User: The target is a NUDIX domain-containing protein from Phenylobacterium: MRERLTARVLLFDPQGRLLLVRGRATPDAELSFWFTVGGGVDPGETLEAGALREVAEETGFTAVELGPVVWERASVFTLADGETVILKESYFVARCPGGDPSRAAWEPHEVVLMDDIRWWEIEEIAAAEEMIYPERLRELLPDIVAGRLPATPLEISVEV

The starting minibinder is: SELKEVLAEILIEVVELLEEGVSPEDIEKIIREKAEQRAEEAGFTEEERRDLEEFVELLFSLVRKYPGPDQLAKLKAELHVILLSY

In silico complex, binder last:
Amino acid sequence: MRERLTARVLLFDPQGRLLLVRGRATPDAELSFWFTVGGGVDPGETLEAGALREVAEETGFTAVELGPVVWERASVFTLADGETVILKESYFVARCPGGDPSRAAWEPHEVVLMDDIRWWEIEEIAAAEEMIYPERLRELLPDIVAGRLPATPLEISVEV
Amino acid sequence: SELKEVLAEILIEVVELLEEGVSPEDIEKIIREKAEQRAEEAGFTEEERRDLEEFVELLFSLVRKYPGPDQLAKLKAELHVILLSY
């Protein structure tokens, strides 16, 4: 069994807006999906350190107040040789002073695969027709915004 | 990292081939050849080669799970989510 850990961040500005990144829009205009900042945790790195590093790399924000992990999402795969791979994402809540995110530190693959990053009003997220990840974000976000955090991280995995 | 760049190239090519209507079986042959070529060109370590092979396996697991053009948007999003794990 192999496990891959990803740190994700529900990053809020002082106005309570959430930062989301758009996955690459293909020539097929029907593919448009948004997701939180974050990425894989490096070997020897803590989950918290990975979260802060990814925020800095993807946005330029370094004055980040990292809160608790509120959600965990797992995807489980069985490979041809019978080995199991688990992709586990941990979602932190966090706050920052806001401002315009910077793409200056994006790696070439990020420039190719990601074509927007911006602040979303919570009401805007609720009304959006675009695909937003994780799948349960719309359902669960109001509690986070209200400060009603779970005592332990909620398991938000969905059947694939 | 150079591994992540190769993974991104693979994801993009799979999506393009699916949009062109290439069969999953032919896509898999093309991608496995590309992965081997890119690993050799980049001089990937044993660990990098293992990660690349794993990614390709996960990718085709999803391609088989979401067949047909009516699931392509969902498949594209799920492939992107997998890439973000690396």

All structures and binding effects here are computed, not measured.

Rate the binder mutation Lys76Gln as positive, negative, or null for affinity.

Reply: Positive, most likely, and it enters the working design. Lys76, in helix 4, touches only target Leu31. Glutamine also rests against target Arg24 and Ala25 and hydrogen-bonds to the backbone of Ala25 and Leu31, suggesting that an amide suits this accessible backbone.

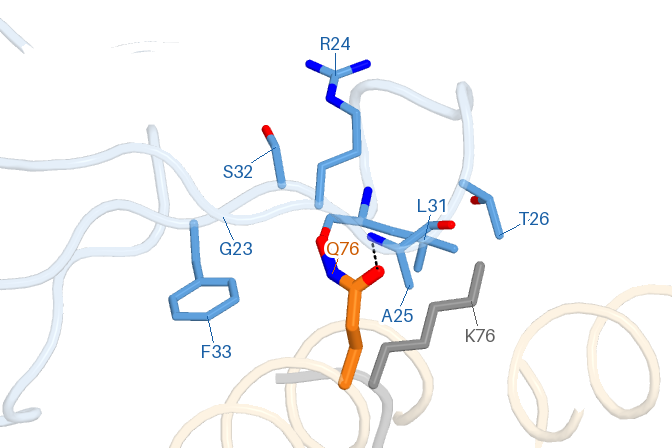
Lys76Gln near target Arg24, Ala25 and Leu31, with the old side chain gray, the new one orange and target residues blue. These views use one predicted model apiece and draw its polar contacts as dashes; some don't hold up in repeat predictions, and the text doesn't count them.

User: Is binding lost with Leu83Asn?

Reply: Yes, predicted binding declines, so leucine stays. In helix 4 it lies against target Leu113, which asparagine hardly reaches. A polar amide is probably a poor partner for that hydrophobic side chain.

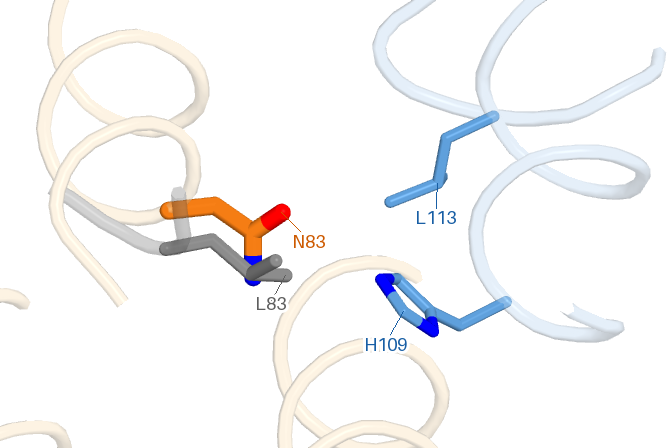
Leu83Asn with target His109 and Leu113.

User: Is Glu54Phe + Leu62Phe expected to increase affinity?

Reply: No; a large decrease is expected, and both helix 3 mutations are dropped. Phe54 gives up salt bridges to target Arg2 and Arg4 while gaining contact with Leu79. Binder position 62 touches target Phe77 either way. Lost charge pairing or aromatic bulk could be responsible, but this mutant cannot separate them.

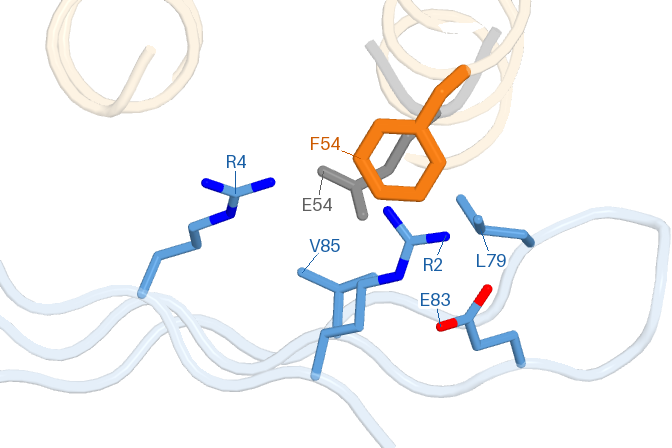
Glu54Phe with target Arg2, Arg4, Leu79 and Val85.

User: True or false: Ser61Asn + Leu84Gln would cost the binder some binding.

Reply: False; it gains predicted binding, and both join the working design. Position 61, in helix 3, stays against target Phe77. In helix 4, Gln84 trades leucine's contacts with target Phe35 and Met114 for a hydrogen bond to Arg8, keeping its backbone bond to Gly40. The new bond may help, though neither mutation can be credited alone.

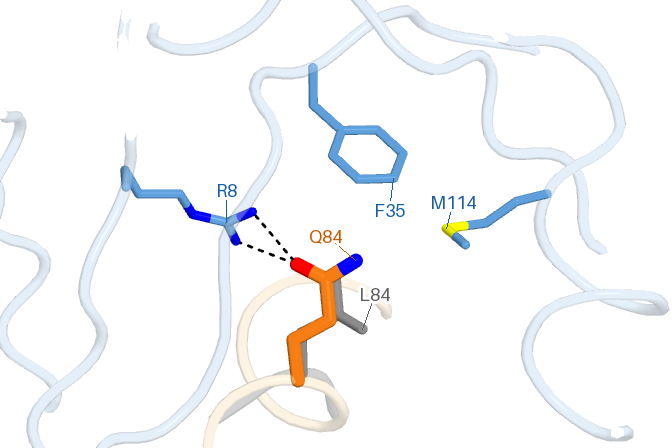
Leu84Gln with target Arg8, Phe35 and Met114.

User: Rate Glu78Gln + His80Leu as positive, negative, or null.

Reply: Null, most likely, so neither is kept. In helix 4, Gln78 loses a salt bridge to target Arg73 and a hydrogen bond to Tyr133, but escapes repulsion from Glu135. Binder Leu80 leaves target Leu113, keeps Phe33, and adds Gly23, Arg24, Ala25 and Phe35. Gains and losses may cancel.

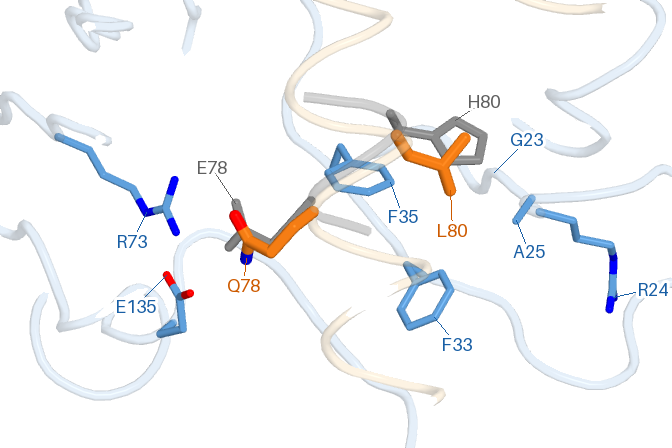
Glu78Gln + His80Leu with target Phe33, Phe35, Arg73 and Glu135.

User: Is binding lost with His80Leu alone?

Reply: No, it's predicted to be preserved; histidine stays. Leucine again spreads over target Gly23 to Ala25, Phe33 and Phe35 without benefit. This suggests that Glu78Gln is also roughly neutral.

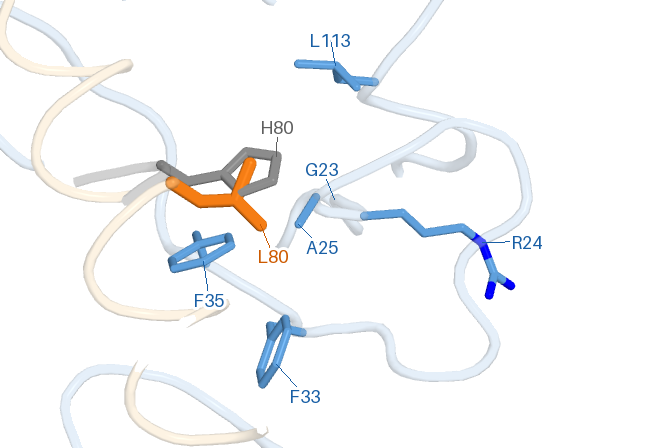
His80Leu with target Arg24, Phe33, Phe35 and Leu113.

User: Is Val15Tyr + Ser85Phe expected to increase affinity?

Reply: No; a decrease is expected, and the pair is discarded. Tyr15, in helix 1, keeps target Ala25 but exchanges Thr26 for Ala29. Phe85, in helix 4, extends beyond target Arg4 and Leu87 to Leu5, Thr6, Lys88 and Glu89, while binder Ile82 loses target Phe77. Either ring might disturb the neighboring fit.

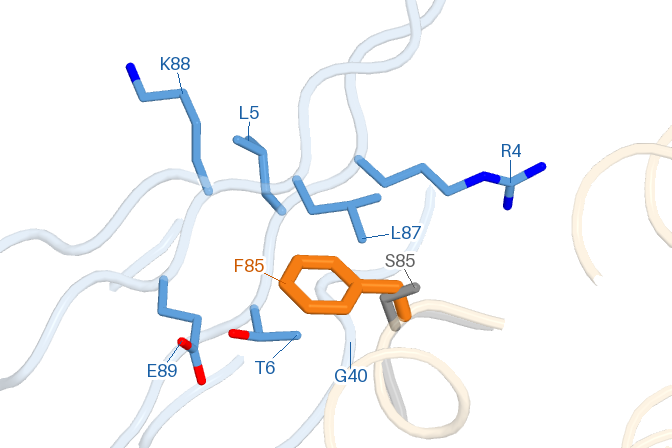
Ser85Phe with target Arg4, Thr6, Leu87 and Glu89.

User: True or false: Lys4Met + Glu16Arg would cost some binding.

Reply: False; modelled binding is retained, though neither is adopted. In helix 1, methionine meets target His109 as lysine does, and binder position 16 only grazes target Thr26 with either charge.

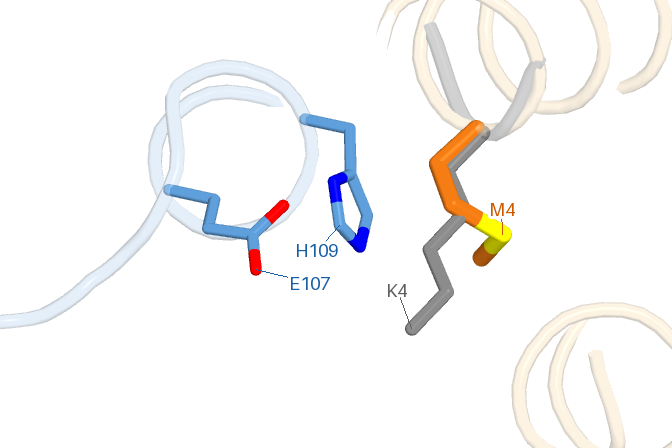
Lys4Met with target Glu107 and His109.

User: Is Glu9Ala positive, negative, or null for affinity?

Reply: Null, most likely, and glutamate stays. Neither side chain at this helix 1 position makes a lasting target contact, which probably explains the indifference.

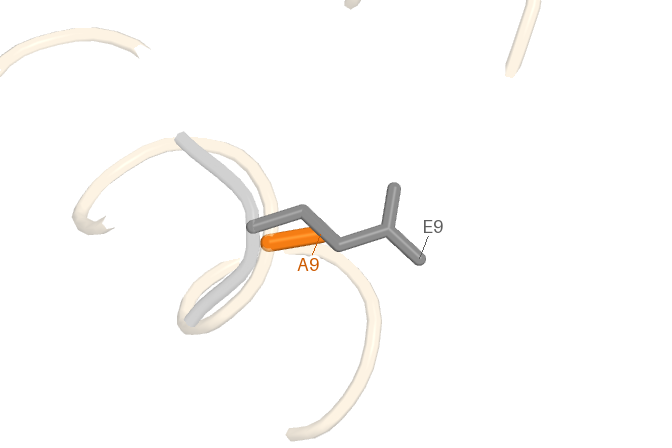
Glu9Ala, with no target residue close enough to draw.

User: Is binding lost with Leu72Arg + Ala73Pro?

Reply: No, it's expected to hold, and the working design is unchanged. In helix 4, Arg72 largely loses leucine's contact with target Leu31, while binder Pro73 maintains alanine's. The contact from position 72 therefore seems dispensable here.

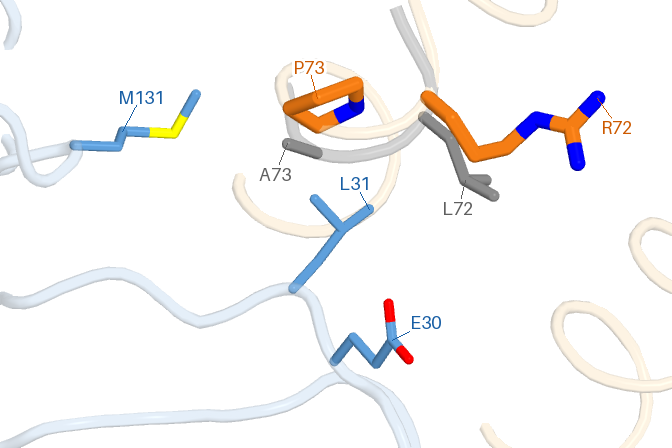
Leu72Arg + Ala73Pro with target Glu30, Leu31 and Met131.

User: Is Lys4Glu expected to increase affinity?

Reply: No; no change is expected, so lysine remains. Glutamate still leans on target His109 but brings a like charge near Glu107. Any repulsion appears too weak to matter.

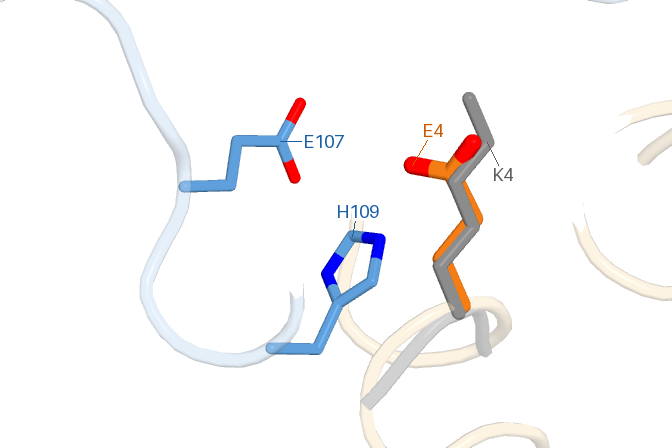
Lys4Glu with target Glu107 and His109.

User: True or false: Ser1Lys would cost some binding.

Reply: False; computed binding is retained, and serine stays. The binder's first residue loses its backbone hydrogen bond to target Glu107. Binder Glu5 also loses contact with target His109 but escapes the like charge of Glu107, possibly offsetting the losses.

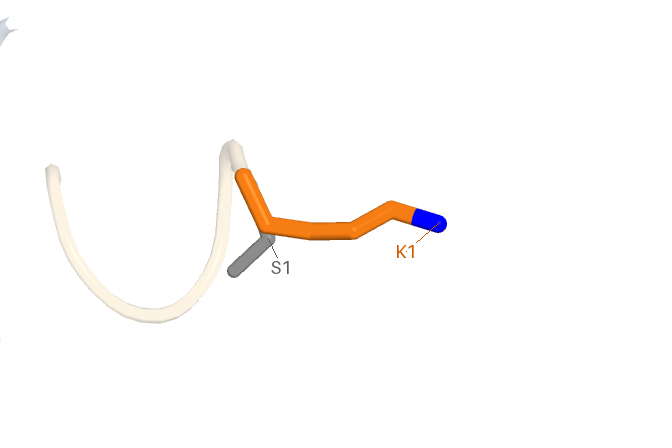
Ser1Lys, with no target residue near enough to show.

User: Rate Glu78Asp as positive, negative, or null.

Reply: Negative, most likely, so glutamate stays. The shorter aspartate still hydrogen-bonds to target Tyr133, but loses the packing against it and the salt bridge to Arg73, while remaining near Glu135. It plausibly pays for repulsion without the compensating attraction, whereas glutamine sheds both.

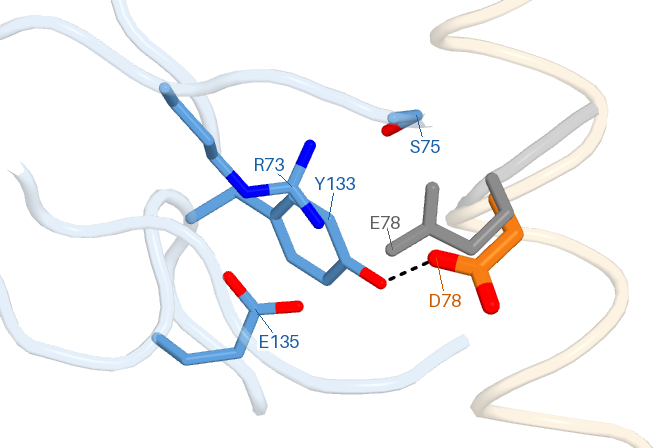
Glu78Asp with target Arg73, Tyr133 and Glu135.

User: Is binding lost with Arg50Glu?

Reply: No, it's preserved in the prediction, and the mutation is not kept. The swap in helix 3 removes a positive charge near target Arg2, but glutamate finds no steady partner. Relieving that repulsion apparently achieves little.

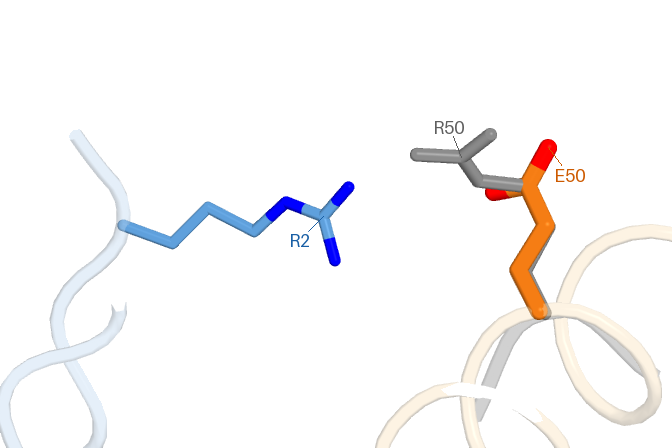
Arg50Glu with target Arg2.

User: Is Glu54Leu + Leu62Met expected to increase affinity?

Reply: No; about the same affinity is expected, and neither is adopted. Leu54 lacks the salt bridges but lies against target Arg2, Arg4 and Leu79, and binder Met62 keeps target Phe77. Those bridges thus seem replaceable, pointing to aromatic bulk at one or both positions as the likelier problem in Glu54Phe + Leu62Phe.

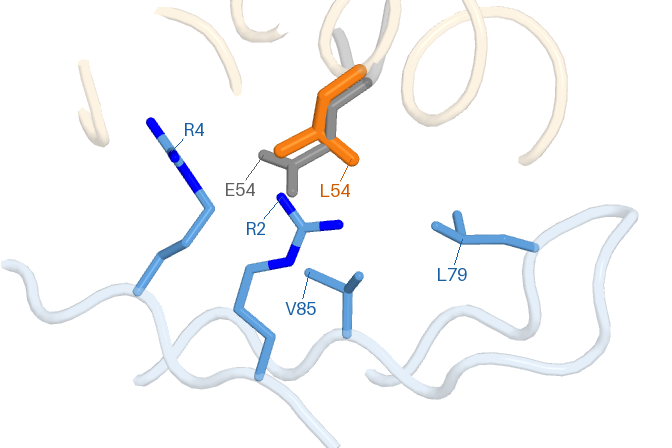
Glu54Leu with target Arg2, Arg4, Leu79 and Val85.

User: True or false: Glu16Gln would cost some binding.

Reply: False; predicted binding is retained, and glutamate stays. Like glutamate and arginine, glutamine only brushes target Thr26, so charge here seems unimportant.

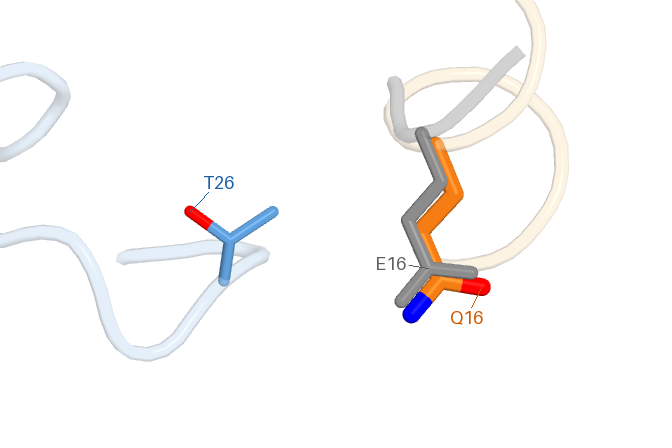
Glu16Gln with target Thr26.

User: Rate His80Gln as positive, negative, or null.

Reply: Null, most likely, so histidine remains. Glutamine exchanges target Phe33 and Leu113 for Arg24 and Phe35, hydrogen-bonding to the Arg24 backbone. As with leucine, different contacts appear to serve equally well.

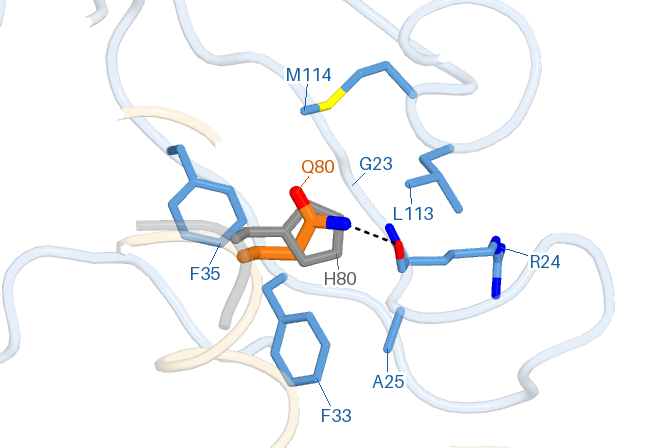
His80Gln with target Arg24, Phe33, Phe35 and Leu113.

User: Which design is best overall?

Reply: The working design with Ser61Asn + Lys76Gln + Leu84Gln, predicted to be far better than the start: SELKEVLAEILIEVVELLEEGVSPEDIEKIIREKAEQRAEEAGFTEEERRDLEEFVELLFNLVRKYPGPDQLAKLQAELHVILQSY

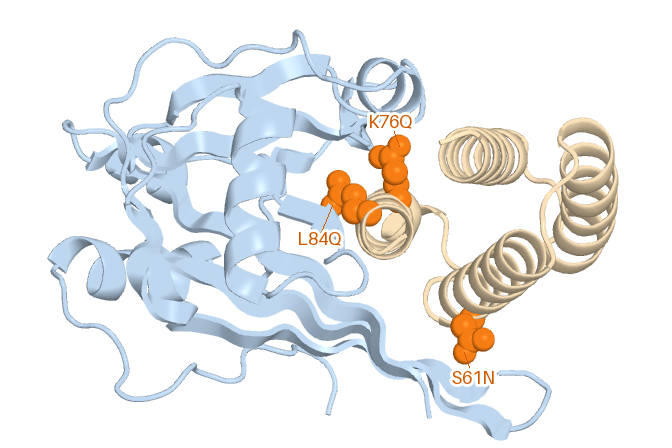
The final complex, target pale blue and binder pale orange, with the Ser61Asn, Lys76Gln and Leu84Gln side chains as orange spheres.

User: What does this target want from a binder?

Reply: The predictions favor well-placed amides around a hydrophobic contact surface. Binder Gln76 engages the target backbone at Ala25 and Leu31, although several neutral mutants lose the Ala25 bond. Binder Gln84, bonding to target Arg8, is favored together with binder Asn61.

For packing, the best model sets binder Leu58, Leu62 and Ile82 against target Phe77, and binder Ala77 and Val81 against target Tyr133. On the binder, position 83 prefers leucine to asparagine, and an acid at 78 apparently needs glutamate's length to reach target Arg73. Binder Glu54 pairs with target Arg2 and Arg4, though leucine serves there alongside binder Met62.

The predictions disfavor Leu83Asn, Glu78Asp and the aromatic pairs Glu54Phe + Leu62Phe and Val15Tyr + Ser85Phe. Binder positions 1, 4, 9, 16, 50, 72, 73 and 80 tolerate the mutations tried, with no predicted gain.